# Substitutions in an antibody Fv modelled against a Simkania polyketide cyclase

The surface covered by the binder, an antibody Fv, consisted mainly of β-strands rich in charged side chains, bordered by loops and a stretch of helix. It belonged to a polyketide cyclase from Simkania, whose sequence here may represent a single domain. All structures and outcomes were computed, and none was confirmed by experiment.

Target sequence: MSIFKWNSEFVVEVEMPLQRVWEYCLDFNNWAKGDKRIEYFSCDTKLDLGAQVKGKIKGRPTFVTILVTNFREYERLDTLTKAPFFKQETTFIIEEMSSEKTKLKQKVHVSSPFTLFMKGFYEKHVTTHKDLFLKGLNS

Starting design: VH: EVKLVESGGGLVKPGGSLKLSCAASGFHIQYTEMSWVRQTADKRLEWVASITSRGTTYYSGSVKGRFTISRDIARNILYLQMSSLRSEDTAMYYCARFVELRGGFTYWGQGTLVTVSA VL: DVVVTQTPLSLPVSLGDQASISCRSSQSLLDSYGENLLEWYLQKPGQSPKLLIYKASNRFSGVPDRFSGSGSGTDFTLKISRVEAEDLGVYYCFQSLHYPYTFGGGTKLEIK

Predicted structure:
């Protein structure tokens, strides 16, 4: 059985202090702006290594769980999302360029037991979330 | 522009103490890992200590228990308190910023010389 | 501790020559994300070290394309396709996967 794998990354510089960019990245509701399948994300603990962020699925009593797999405060956030038919790994890395300018890199890795016919779905999904995330960051 | 300027080096006898400073500008040391790296006369480089953005400290085995890395976030100054100095601590001490996004020590100071001699 | 061994210690060249420097680590430098946390630095006389290559093969900003890094796991190589006068100095490899971080012993690139 073939494993579908897909990778994406972007790098941007924003005219925003580092702490505001970091706080924006830590709010998982910014990750899925406009995703009608998710009502909200919440976390019962302080966001840190090993934290579990739960996304409430609309119309169901169930949650998607995002595990924080790496956390370097003000520098890096890595997460892992497992679902029945895919695995997604997301990395945010930031650097202070000046007091009012921050560089942000995002990496996404998706894997699934489904093959090529799922590629277009995941590509559109991740691209849509990327575009909305950046729009909200720049507003 | 990012700048790192070390100071506080000098001549000290074995067993003595010295405190190095690194004045940072163009960024906040609170938001990044900061490190001390030293270079001995034979040109060998040795990582000495680091402090993470959260304030967690790490030390090389050669200095653990004798040196303390610290910072003053308000003044944007990194420190290295050196105690129980030995002749093998004689080196040029560099302040360096490790930038995760760029994958290394992307910014270095000019260094400050520490000489430990009887 | 991770030991990083660099060869040769001295590399005499003529300008325009190709140069190759080897770095071997006592432990794999491959992280859980598939990246090799091995860097190369150049220190010219009277200067602080400067980053050349990060994550084994990526040129840092402003580094000429005659520099290339390769390798994975424990064995790494820095190559300079045509040595220029400004390339002379001491080259260091460095592992940043595990504390304590460790440097190689250095390679002096110098004119024959």

Binder residues carry the prefix H: (heavy chain) or L: (light chain), target residues carry none, and numbering is sequential along each chain. Each variant was built on and compared with the reference, meaning the best design up to that point.

## H:R54Q

H:R54, in CDR-H2, formed salt bridges with D48 and E73 in the target's loops. Replacing it with glutamine sharply reduced predicted binding, and the starting design remained the reference. The variant could not be placed reliably on the target. Glutamine is shorter and uncharged, so the loss of pairing with these carboxylates was the likely cause.

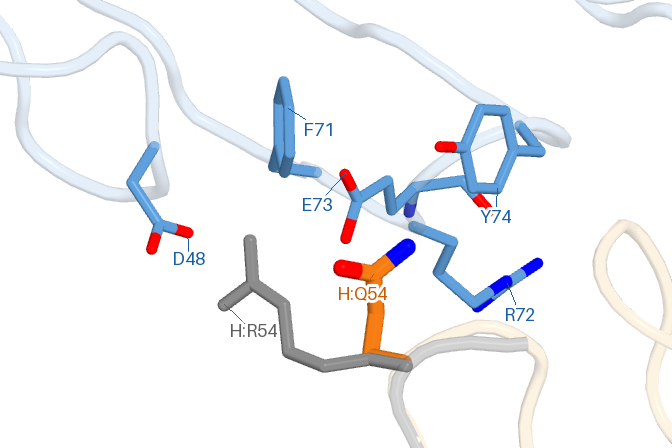
H:R54Q is overlaid on the reference pose near D48 and E73, with the old side chain gray, the new one orange and target residues blue. Here and below, any dashes link polar atoms that lie close in one sampled model; the text follows the consensus of the predictions, so the two can differ.

## H:F27P, H:S53F and L:Y33H

H:F27 in CDR-H1 grazed E96. H:S53 in CDR-H2 hydrogen-bonded to E75 and the E73 backbone and lay against Y74, while L:Y33 in CDR-L1 hydrogen-bonded to D78. Once these substitutions were made, the binder was predicted to grip far more loosely, and they were discarded. No dependable pose emerged. Proline may have distorted its loop, phenylalanine lacks serine's hydroxyl, and histidine has less reach than tyrosine, but the effects could not be separated.

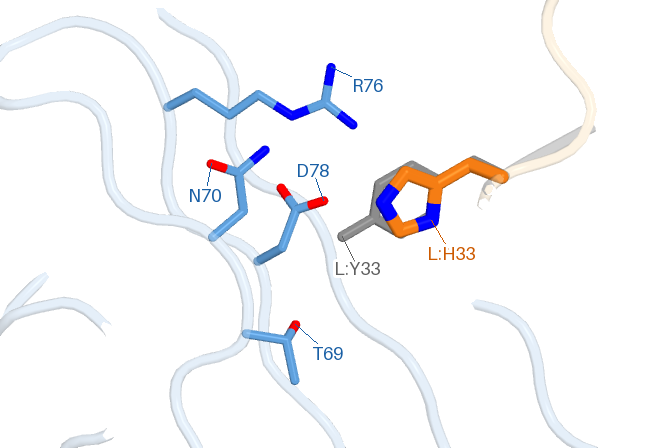
L:Y33H is overlaid on the reference pose near N70, R76 and D78.

## H:L101V and H:R102E

In CDR-H3, H:L101 rested on the strand residues I93, E95, K103 and K105. H:R102 formed a salt bridge with E95 but lay near the like-charged K103. As a result of the pair, predicted affinity was lost, and the reference stood. H:V101 touched I93, I94 and E95 but reached neither lysine, while H:E102 paired with K103 and faced the like charge of E95. Either the shorter side chain or the charge reversal could have been responsible.

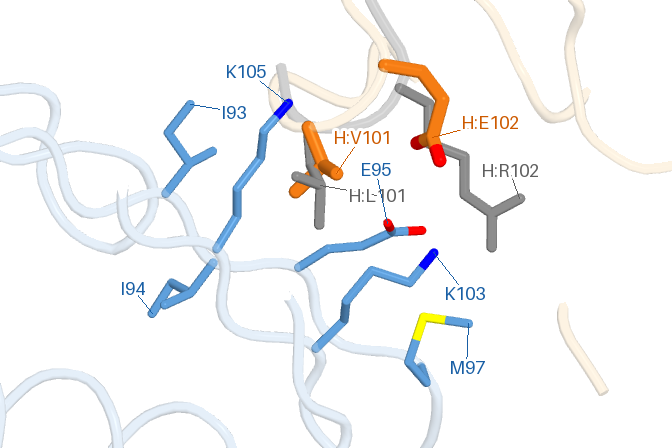
H:L101V and H:R102E are shown with I93, E95, K103 and K105.

## H:G26I

H:G26, in CDR-H1, made only marginal contact with M97 and S98. Predicted binding after H:G26I was stronger, and the variant became the reference. The isoleucine settled against S98, probably adding buried surface where glycine had offered no side chain.

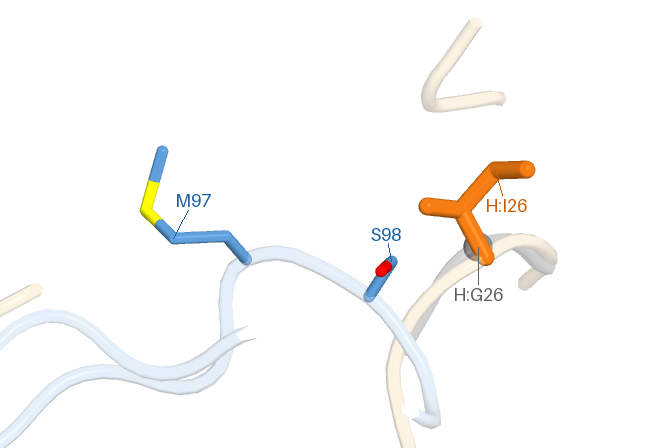
H:G26I is shown beside M97 and S98.

## H:L101M and H:R102E

H:L101 now touched I93, I94, E95, K103 and K105, and H:R102 still lay between E95 and K103. Modeling suggested that, upon these substitutions, the binder gained affinity, and both were carried forward. H:M101 spanned I93, I94, K103, L104 and K105, whereas H:E102 sat near E95 with no salt bridge.

Because H:R102E had also accompanied valine, the contrast pointed to position H:101, although the backgrounds differed by H:G26I. A long, flexible side chain plausibly fitted better across the strands and the hydrocarbon stems of the lysines.

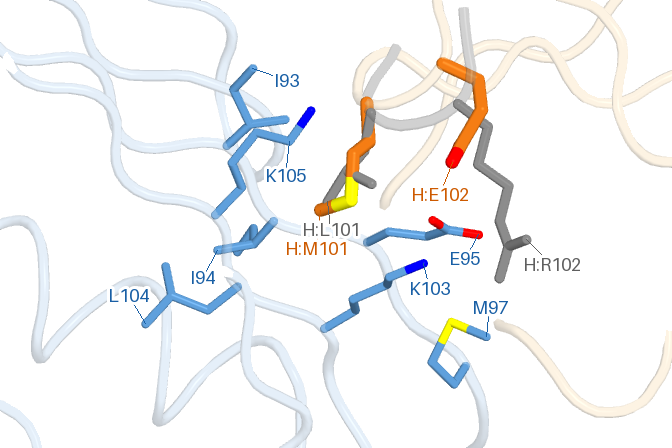
H:L101M and H:R102E are shown with I93, E95, K103, L104 and K105.

## H:Y31L, H:S53K and H:E102K

H:Y31, in CDR-H1, lay against L18 and Y74 and hydrogen-bonded to Q19 in the helix. H:S53 bonded to the E73 backbone, and H:E102 was close to E95. The prediction for this combination was a large loss of binding, so it was not retained. The model found no convincing arrangement of the complex. Removal of the tyrosine ring or crowding by H:K53 may have outweighed any attraction between H:K102 and E95.

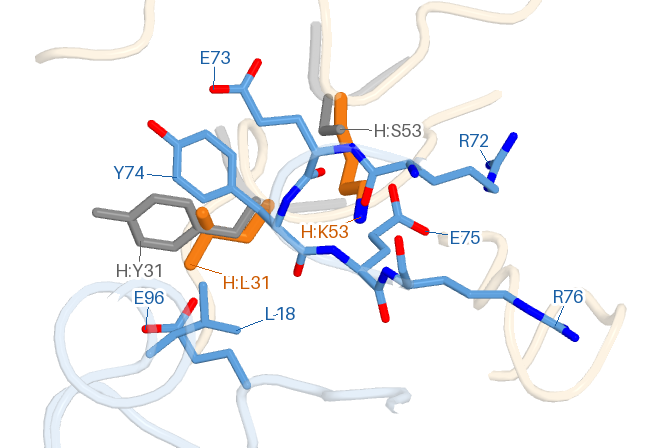
H:Y31L and H:S53K are overlaid on the reference pose near L18, E73, Y74 and E75.

## H:E102I and H:Y107G

H:E102 faced the like-charged E95, and H:Y107, at the end of CDR-H3, only brushed E95 and M97. Together the substitutions greatly reduced predicted binding and were dropped. The pose became uncertain, which the sparse original contacts did not explain. One possibility was that glycine deprived the loop of structural support.

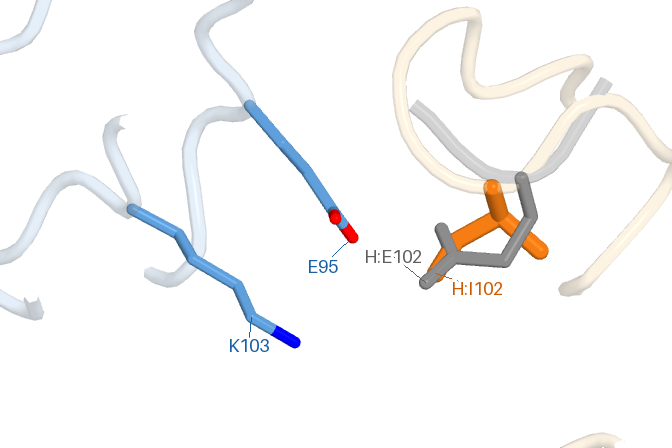
H:E102I is overlaid on the reference pose near E95 and K103.

## H:E100Q and H:Y107F

H:E100, in CDR-H3, formed salt bridges with R72 and R76, touched I93 and lay against the like-charged E75. H:Y107 was peripheral to the interface. With both replaced, the binder was expected to grip about as tightly as the reference, which was kept. H:Q100 touched only R72 and E75, H:F107 grazed E95, and H:Y31 gained contact with E96. Relief of repulsion from E75 may have offset the lost salt bridges.

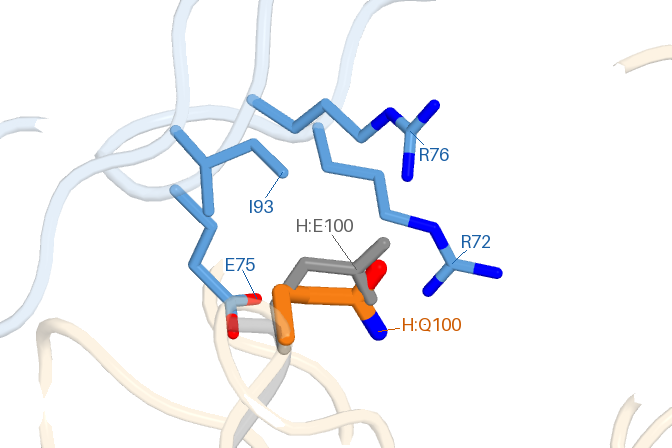
H:E100Q is shown with R72, E75, R76 and I93.

## H:S53T, H:V99T and H:E100M

H:S53 bonded to the E73 backbone, H:V99 in CDR-H3 rested on E95, and H:E100 lay among R72, E75, R76 and I93. Predicted affinity was gained as a result of these substitutions, and the variant became the reference. H:T53 kept the backbone bond and added contact with E75, while H:T99 stayed on E95. H:M100 covered the same residues as the glutamate, without its salt bridges or repulsion. Packing may therefore have mattered more than charge on this mixed patch, although no substitution could be credited alone.

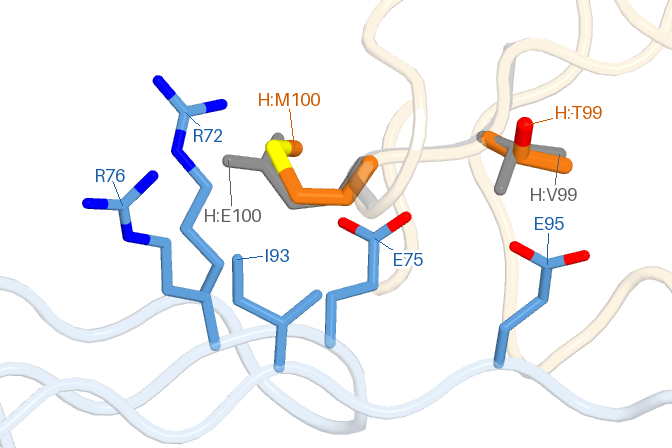
H:E100M and H:V99T are shown with R72, E75, R76, I93 and E95.

## H:Y31Q, H:T53I and H:Y107H

H:Y31 contacted L18, Q19 and Y74, H:T53 engaged E73 and E75, and H:Y107 skimmed E95 and M97. Computed binding after these substitutions was much weaker, and the reference was unchanged. No binding mode could be assigned with confidence. Loss of the aromatic ring at H:31 or the hydroxyl at H:53 was a plausible cause, but a contribution from H:Y107H could not be excluded.

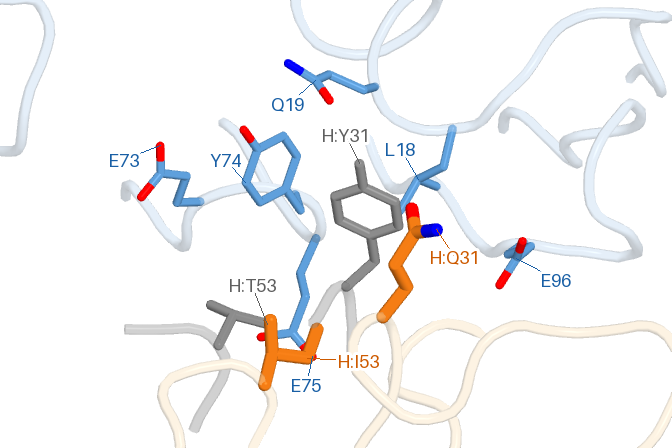
H:Y31Q and H:T53I are shown with L18, Q19, E73, Y74 and E75.

## H:R54L and H:R97L

H:R54 paired with D48 and E73 and also lay against F71. H:R97, at the base of CDR-H3, hydrogen-bonded to the E96 backbone. Modeling suggested that the binder lost much of its affinity with leucine at both sites, and neither was kept. The complex had no reliable pose. Leucine cannot supply either arginine's polar interactions, and the result with H:R54Q suggested that losing H:R54 could have sufficed.

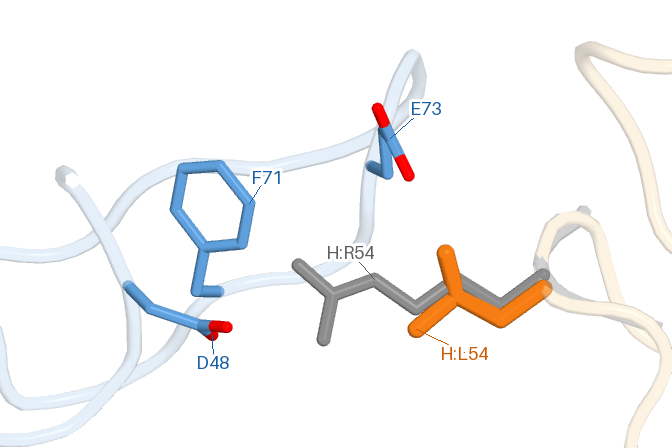
H:R54L is overlaid on the reference pose near D48, F71 and E73.

## H:Y31I, H:R54S and H:R97D

H:Y31 lay against the helix and Y74, H:R54 against D48, F71 and E73, and H:R97 at the E96 backbone. The predicted outcome was a large loss of binding, and the variant was set aside. Its placement on the target was unresolved. It lacked the positive charge at H:54 and introduced a carboxylate near an acidic strand, both probably unfavorable, so it revealed little about H:Y31I itself.

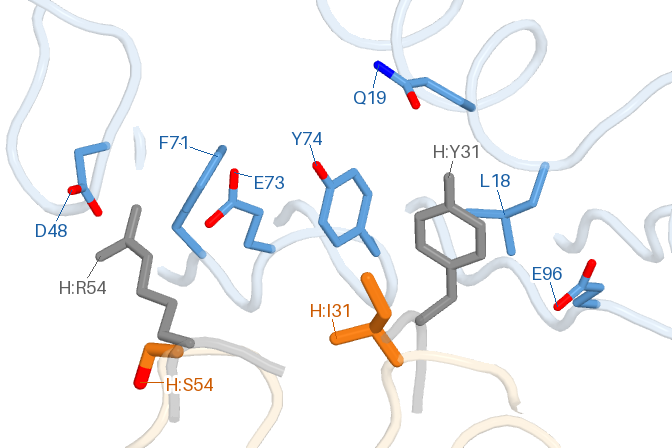
H:Y31I and H:R54S are overlaid on the reference pose near L18, Q19, D48, E73 and Y74.

## H:T99K

H:T99 rested against E95. Substituting lysine markedly reduced predicted binding, and threonine was retained. H:K99 did form a salt bridge with E95, but H:M100 lost contact with R76, and L:K55 came close to the like-charged K105. The longer side chain probably shifted the interface at a cost that the new ion pair could not repay.

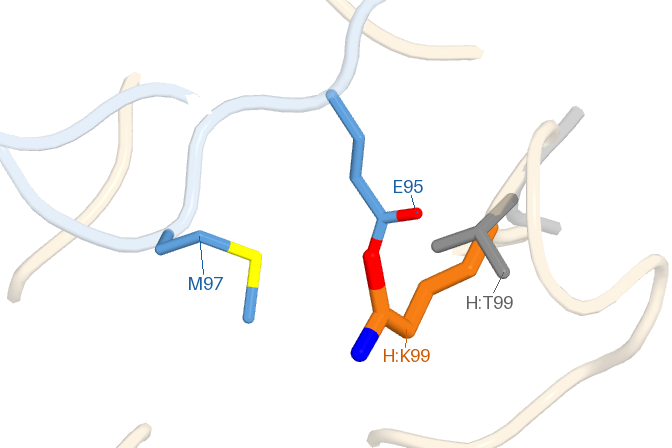
H:T99K is shown beside E95 and M97.

## H:F27I

H:F27 lay against E96. Once isoleucine replaced it, the binder was predicted to hold the target about as tightly as before, and the reference stood. H:I27 touched both E96 and M97, while L:Y33 lost a hydrogen bond to N70, its partner in the reference. These small changes may have cancelled out.

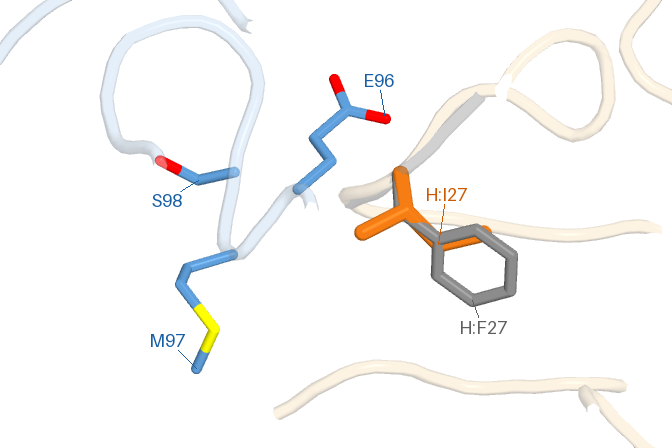
H:F27I is shown with E96, M97 and S98.

## Best design and target preferences

The best design carried H:G26I, H:S53T, H:V99T, H:E100M, H:L101M and H:R102E. It had a confidently modelled interface and was predicted to bind far better than the starting design.

Best design: VH: EVKLVESGGGLVKPGGSLKLSCAASIFHIQYTEMSWVRQTADKRLEWVASITTRGTTYYSGSVKGRFTISRDIARNILYLQMSSLRSEDTAMYYCARFTMMEGGFTYWGQGTLVTVSA VL: DVVVTQTPLSLPVSLGDQASISCRSSQSLLDSYGENLLEWYLQKPGQSPKLLIYKASNRFSGVPDRFSGSGSGTDFTLKISRVEAEDLGVYYCFQSLHYPYTFGGGTKLEIK

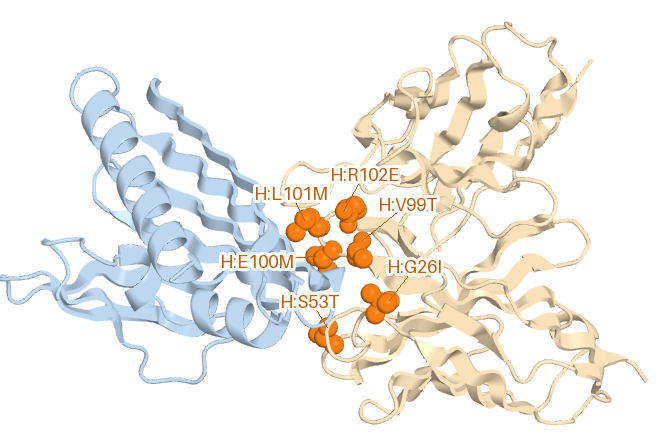
The whole final complex is shown with the target pale blue, the binder pale orange and the side chains that differ from the start as orange spheres.

The predictions favored arginine at H:54, facing D48 and E73, and a small hydroxyl-bearing residue at H:53 beside the E73 backbone. Across the strands they favored long, uncharged side chains, with methionine at H:100 over R72, E75, R76 and I93, and at H:101 over I93, I94 and K103 to K105. A compact residue suited H:99, and isoleucine at H:26 added contact with S98. Position H:27 accepted phenylalanine or isoleucine, and H:102 did not need a salt bridge to E95.

H:Y31 and H:R97 appeared worth keeping, although they were replaced only in combinations. The contacts of H:H28 with E96, H:E33 with E75 and L:E35 with K107 persisted but were never tested. The predictions argued against removing the charge at H:54, placing lysine at H:99 and, less certainly, shortening H:101 or putting glycine at H:107. Outside the D48 and E73 site, they tended to favor close packing over additional salt bridges.